# Designing a nanobody against thymidylate kinase

The target is thymidylate kinase from Rhodobacterales.

Target sequence: MAGHFITFEGIDGSGKSTQARLLADALRAEGRDVVLTREPGGSKGADEIRRLLLEGDPDRWSAETEILLFTAARRDHLERLIEPALAAGKIVICDRFADSTRMYQGLSRGNLRAKVDALHALMIGREPDLTVLIDMDPATGLTRAKGRNGHEERFEDFGVELQAQMRAGFLALAEEFAPRFRLIDGARDMESVARDVMACLREALA

Starting nanobody, numbered sequentially along the chain: QVQLVESGGGLVQVGGSLRLSCVVSGSDFSDNPVGWYRQAPGKRREMVADIEDDGETMYAGSVKGRFTISRDNAKKTSYLQMNNVKPEDTGVYYCRLDAYEPYWGQGTQVTVSS

Predicted starting complex, target first:
């Protein structure tokens, strides 16, 4: 069997990470050989770069530097984990991939999409066979992401506008890359979303 | 070596509360999602809740609004606060750390009595 590269995308609080895990569990229960991973990270080198991106001052890096760091982490992740797993015929499920960089760094941070695309073509080259976009209302997504304990309403207001922009960006990517994208409504109970994700995967990989 | 140890299980009356803890030793706690699962007698192990490294949470429909998952990265510990428990919450509760492969604890028994 040829390997299959599946990615999950969506705004924070959409449940994409949980759904990726549930899909991996379901496929393993059916006897499939599955690698579950995420970005930034997924290899020793990528995890080191993840720390540079996520720890410390949020303004530590310029937008262009972030693009380079995300792409470097992705390059190592491809070399050490994703490509070997695909060559071995495994299903690779990756929580976030290049579409997250296209969206967060490319569309929402000074219109750097052309730089993201050029660097991706040069250094990465790989696209998913299937991208599952878990779509979520920004207000609901933000509440899930931040939790309810002790949070101030003003954090939610500030983040809702940003999340709406991010959601619109992902929906635009889904249209741009329609052949590989599958849009799933994440605003349902966890089990119903998981059933639709599996159905999408079975249809796409049949 | 990653090890997970659950504690806090026991007998609890219907409508009562119980707090489970999962202490993780070894590397990678702060970077990885933590989940709580349960297994009732004769049933498959099912996900109850999970929490991402950034605090994002998800819950099974059967526990939403009653259970709360949290994490303390400094203590490498996840908590499951179980409120308003029901008889169907009875089972063995396991925590799971999702690094590049899943790691499971030994489980802690929760028994809800009427």
């Amino acid at each position: 069997m040829a390997g299959h590269f599946i990615t999950f995308e969506g705004i924070d609080g959409s449940g994409k990470s949980t759904q990726a895990r549930l899909l991996a569990d379901a496929l393993r229960a059916e006897g499939r050989d599955v690698v579950l991973t995420r970005e930034p990270g997924g290899s020793k080198g990528a995890d080191e770069i993840r720390r540079l991106l996520l720890e410390g001052d949020p303004d530590r890096w310029s937008a262009e530097t972030e693009i380079l760091l995300f792409t470097a982490a992705r390059r190592d992740h491809l070399e050490r984990l994703i490509e070997p797993a695909l060559a071995a015929g495994k299903i690779v499920i990756c929580d976030r991939f290049a579409d997250s960089t296209r969206m967060y760094q490319g569309l929402s941070r000074g219109n750097l999409r052309a730089k993201v695309d050029a660097l991706h073509a040069l250094m990465i080259g790989r696209e998913p066979d299937l991208t599952v976009l878990i779509d979520m209302d920004p207000a609901t997504g933000l509440t899930r992401a931040k939790g309810r304990n002790g949070h101030e309403e003003r954090f939610e207001d500030f983040g809702v506008e940003l999340q709406a922009q991010m959601r619109a960006g992902f929906l635009a990517l889904a249209e741009e890359f329609a052949p590989r994208f599958r849009l799933i409504d994440g605003a349902r109970d966890m089990e119903s979303v998981a059933r639709d994700v599996m159905a999408c995967l079975r249809e796409a990989l049949a | 070596q990653v090890q997970l140890v659950e504690s806090g299980g026991g007998l609890v009356q219907v409508g009562g509360s119980l707090r489970l803890s999962c202490v993780v030793s070894g590397s990678d706690f702060s970077d990885n999602p933590v989940g709580w699962y349960r297994q009732a007698p004769g049933k498959r192990r099912e996900m109850v809740a999970d929490i991402e490294d950034d605090g994002e949470t998800m819950y099974a429909g059967s526990v939403k609004g009653r259970f709360t998952i949290s994490r303390d990265n400094a203590k490498k510990t996840s908590y499951l606060q179980m409120n308003n428990v029901k008889p169907e919450d009875t089972g063995v509760y396991y925590c799971r750390l999702d690094a590049y492969e899943p790691y499971w604890g030994q489980g802690t028994q929760v028994t809800v009595s009427s």

All structures and binding effects here are predicted by computer, not measured in a laboratory.

## The CDR3 loop and the CDR2 region

Does changing the binder's tyrosine 100 to tryptophan make a better or a worse binder? A worse one, by prediction. In CDR3, Tyr100 rests against the target's Gly42 and hydrogen-bonds to its Asp47. Tryptophan is bulkier and lacks the hydroxyl, so it may fit poorly, though the variant has no reliable pose to inspect. The starting design remains the incumbent, the best so far.

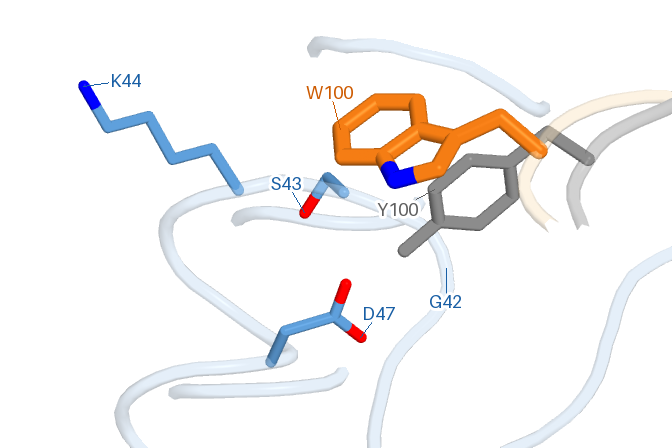
Tyrosine 100 to tryptophan near target Gly42 and Asp47, with the old side chain gray, the new one orange and target residues blue. These views use one predicted model apiece and draw its polar contacts as dashes; only those that persist from model to model count as bonds in the text.

Where does glutamate 56 to histidine, in CDR2, belong: stronger, weaker or unchanged? Predicted binding is weaker, and the substitution is dropped. Glu56 hydrogen-bonds to the backbone of target Gly13 and Gly15, whereas histidine only lies against Asp12 and Gly13. A carboxylate probably suits this loop's backbone NH groups better. The salt bridge from binder Asp31 to target Arg51 also disappears.

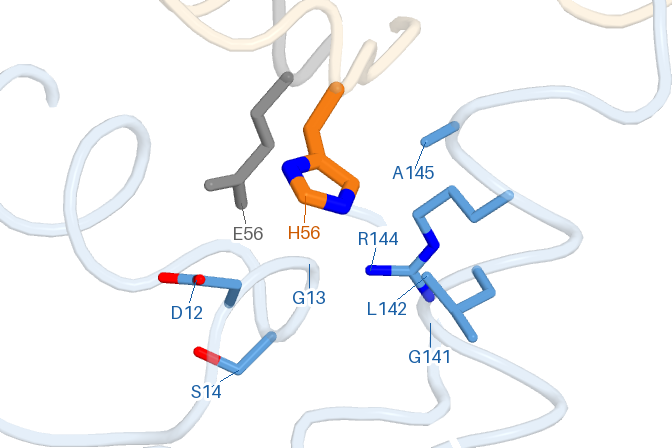
Glutamate 56 to histidine beside target Asp12, Gly13 and Ala145.

Is binding better after methionine 58 to leucine? No, it is predicted to be far worse, so methionine stays. This CDR2 side chain nestles among target Gly15, Thr18, Arg144 and Met190. Leucine yields no trustworthy pose; its branched shape may not fit where flexible methionine does.

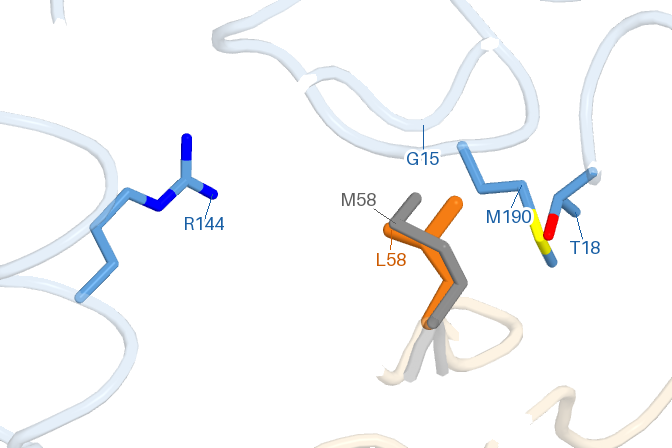
Methionine 58 to leucine among target Gly15, Thr18, Arg144 and Met190.

Does tyrosine 59 to tryptophan, next door, weaken or strengthen the grip? It weakens the predicted grip and is discarded. Tyr59 only grazes target Met190, and the variant cannot be placed with confidence, so the contacts leave this loss unexplained.

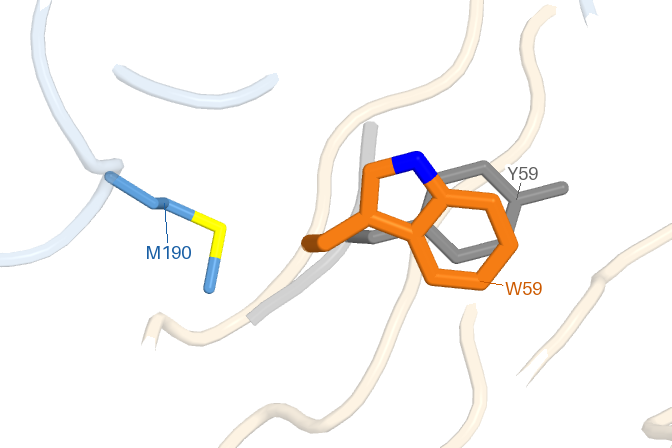
Tyrosine 59 to tryptophan near target Met190.

## Loops facing the target's arginines

Does proline 33 to isoleucine, in CDR1, favour or disfavour binding? Neither, in the model, and the incumbent stands. Pro33 leans on target Arg21, while isoleucine just brushes it and Ser17. Nearby changes may cancel out: binder Glu52 trades its Arg21 salt bridge for a hydrogen bond to Ser17, and binder Asp50 gains packing on Arg21. Binder Arg96 now sits near that like charge, and Tyr100 loses its hydrogen bond.

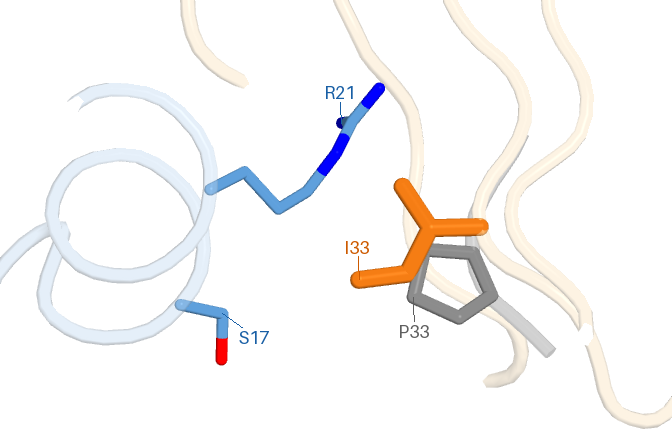
Proline 33 to isoleucine beside target Ser17 and Arg21.

Do aspartate 31 to glutamate and threonine 57 to alanine together improve or worsen the binder? Neither; predicted binding stays comparable, and the pair is not kept. In CDR1, Glu31 retains the backbone hydrogen bond to target Arg38 but loses the salt bridge to Arg51. In CDR2, Ala57 lacks threonine's backbone hydrogen bond to target Arg144. Neither lost contact appears essential.

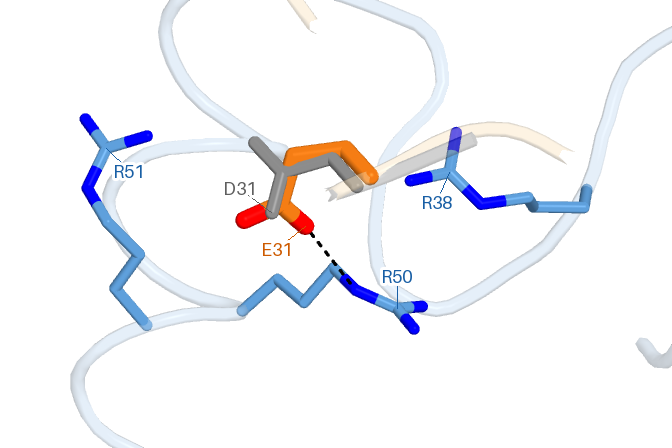
Aspartate 31 to glutamate near target Arg38, Arg50 and Arg51.

Is the pairing of threonine 57 to serine with arginine 96 to valine stronger, weaker or no different? Far weaker by prediction, and it is set aside. Arg96, in CDR3, forms a salt bridge with target Asp25, which valine cannot do. That loss is a plausible cause, since position 57 tolerates alanine in the previous step. However, neither substitution is tested alone, and no dependable pose emerges.

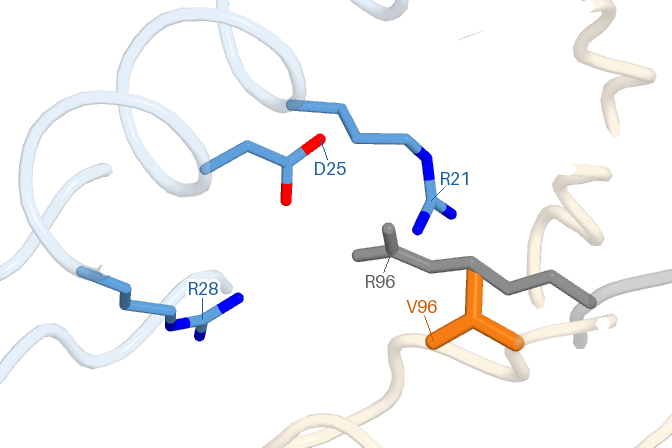
Arginine 96 to valine near target Arg21, Asp25 and Arg28.

Does binding improve with glycine 55 to lysine, in CDR2? No, it is predicted to be about the same, so glycine stays. Gly55 skims target Arg144 and Ala145. Lys55 makes a backbone-to-backbone hydrogen bond with target Gly147, but its charge finds no steady partner.

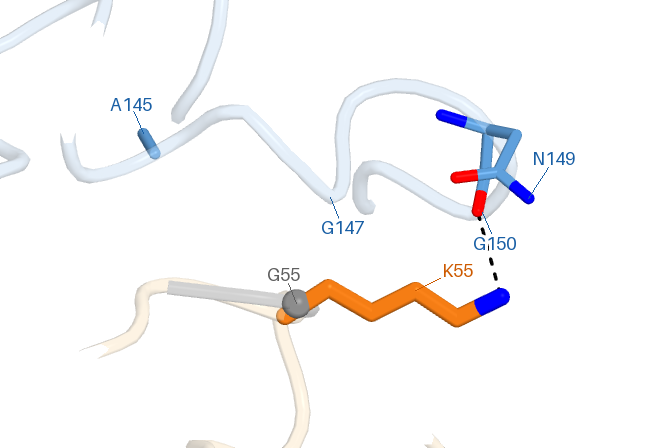
Glycine 55 to lysine near target Ala145 and Gly147.

What do proline 33 to aspartate and glutamate 52 to tyrosine do to the grip? They greatly weaken it in the model, and both are dropped. Both original residues meet target Arg21, Pro33 by packing and CDR2's Glu52 by a salt bridge; Glu52 also rests on Ser17. The variant has no convincing pose. Crowding by tyrosine or burial of aspartate could be responsible, but this step cannot separate them.

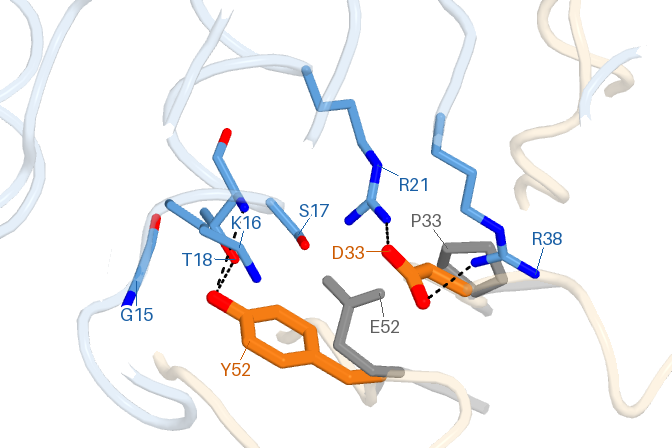
Proline 33 to aspartate and glutamate 52 to tyrosine near target Ser17 and Arg21.

Is binding favoured or disfavoured by glycine 55 to glutamate? Neither, by prediction, and the starting design is still the incumbent. Glu55 makes only glancing contact with target Gly147. With both charges tolerated and neither rewarded, this position probably lies at the interface's edge.

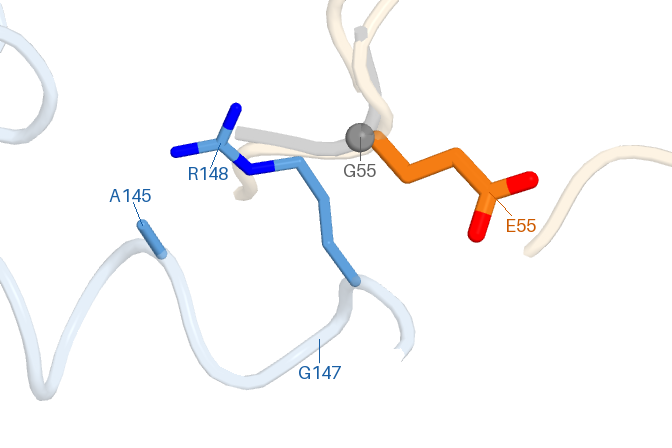
Glycine 55 to glutamate near target Ala145, Gly147 and Arg148.

## CDR3 along the target's helices

Does proline 102 to glutamate give a better or a worse binder? A far better one, by prediction, and it becomes the incumbent. Proline hardly reaches target Arg28, whereas glutamate forms a salt bridge with it. Pairing this helix charge, which lies near the binder's positive Arg96 at the start, probably explains the gain. It comes even though Tyr100 loses its hydrogen bond to target Asp47.

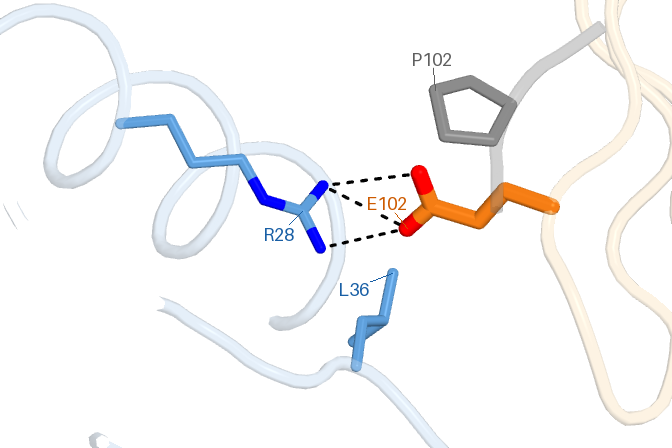
Proline 102 to glutamate near target Arg28 and Leu36.

Does tyrosine 100 to serine count as stronger, weaker or unchanged? Predicted binding is essentially unchanged, and the substitution is not adopted. Tyrosine here lies against target Gly42 and Ser43, while little serine only brushes Asp47. The ring's packing seems to contribute little.

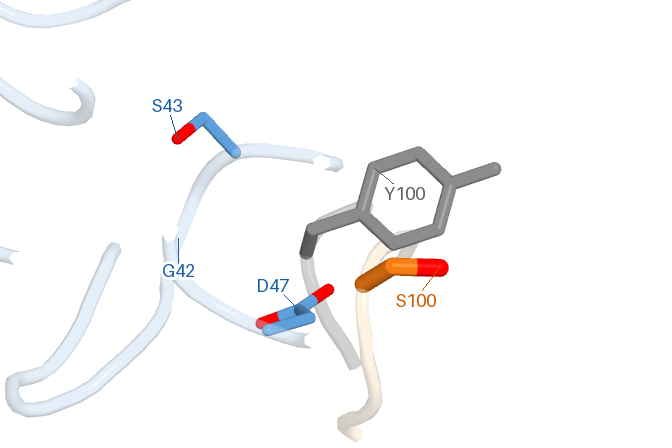
Tyrosine 100 to serine near target Gly42, Ser43 and Asp47.

Is binding better after aspartate 98 to glutamate? No, the prediction is worse, so aspartate stays. Asp98 packs on target Arg21 and forms a salt bridge with it. Glutamate, one carbon longer, turns to target Arg28 and Leu36 instead. Since the incumbent's Glu102 already pairs with Arg28, leaving Arg21 is probably a poor trade.

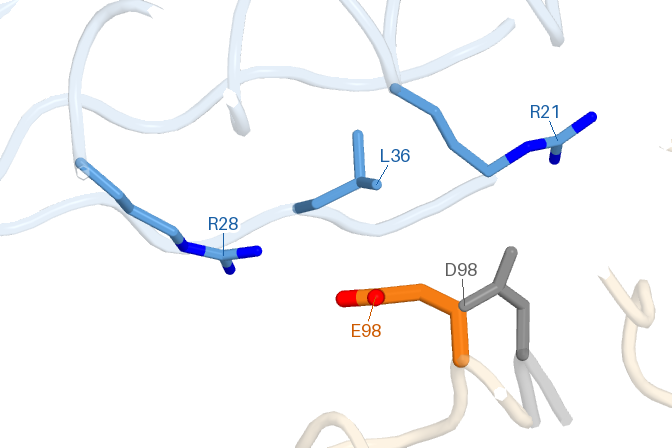
Aspartate 98 to glutamate among target Arg21, Arg28 and Leu36.

## Across the binding loops

Do proline 33 to isoleucine and aspartate 54 to serine loosen or tighten the grip? They tighten the predicted grip, and both join Glu102 in the new incumbent. The contacts do not show why. Ile33 gives up proline's packing on target Arg21 and grazes Ser17, binder Glu52 loses its salt bridge, and neither residue at CDR2 position 54 holds a steady contact. Asp54 lies near target Asp12 in the starting design, so serine might ease repulsion. Isoleucine alone is neutral in that earlier setting, but serine is never tested alone, so credit stays with the pair.

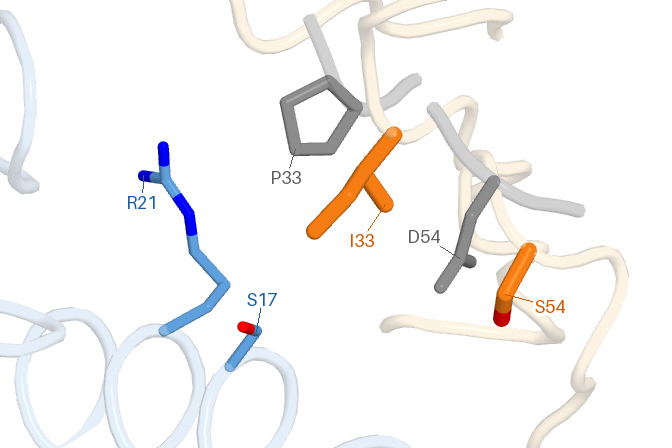
Proline 33 to isoleucine and aspartate 54 to serine, with target Ser17 and Arg21.

Does tyrosine 100 to arginine favour or disfavour binding? It favours binding in the model and is carried forward. Tyrosine lies against target Gly42, Ser43, Lys44 and Asp47. Arginine keeps the first three contacts and forms a salt bridge with Asp47. As serine is neutral here and tryptophan worse, the benefit probably comes from a flexible positive charge rather than from bulk.

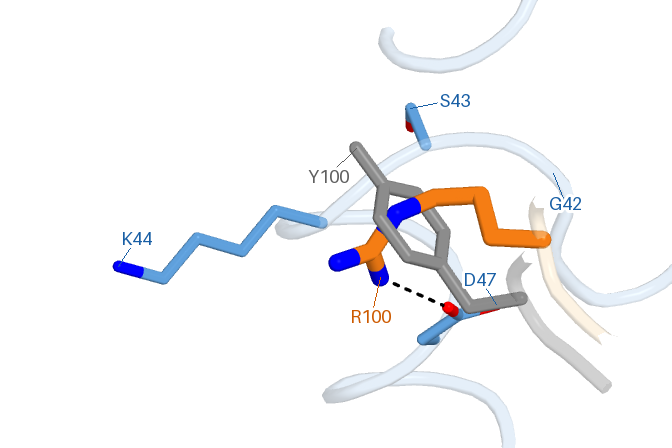
Tyrosine 100 to arginine beside target Gly42, Ser43, Lys44 and Asp47.

## What this target wants from a binder

The best design carries proline 33 to isoleucine, aspartate 54 to serine, tyrosine 100 to arginine and proline 102 to glutamate. It is predicted to bind far better than the start, with a confidently modelled interface.

Final sequence: QVQLVESGGGLVQVGGSLRLSCVVSGSDFSDNIVGWYRQAPGKRREMVADIEDSGETMYAGSVKGRFTISRDNAKKTSYLQMNNVKPEDTGVYYCRLDAREEYWGQGTQVTVSS

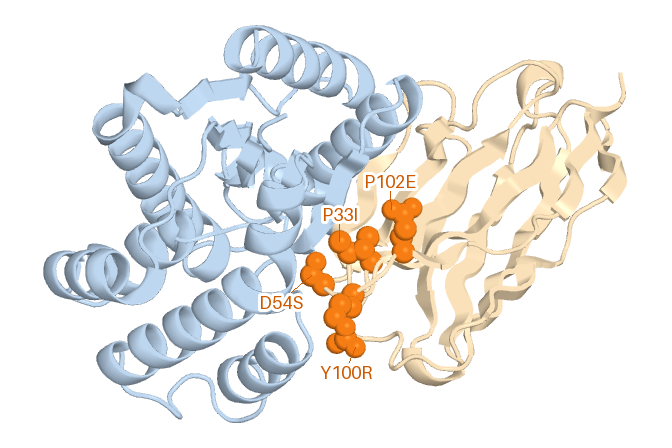
The final complex, with the target pale blue, the binder pale orange and the side chains that differ from the start as orange spheres.

The predictions favour charges matched to the target's helices. Binder Glu102 pairs with target Arg28, binder Asp50 and Asp98 with Arg21, and binder Asp53 and Asp28 with Arg50 and Arg51 respectively. Arginines at binder positions 96 and 100 meet target Asp25 and Asp47. Several of these pairs are never varied, so their individual worth is unknown.

The predictions also favour keeping binder Glu56 against the target's glycine loop, and Met58 on the patch around target Thr18 and Met190, which binder Met47 shares. Ile33, which packs on target Arg21 in the final model, is supported together with Ser54. Position 55 accepts either charge.

They argue against tryptophan at binder positions 59 or 100, histidine at 56, and the combinations of Ser57 with Val96 and Asp33 with Tyr52. Even leucine at 58 or glutamate at 98 costs predicted binding, so shape and reach appear to matter as much as chemical class.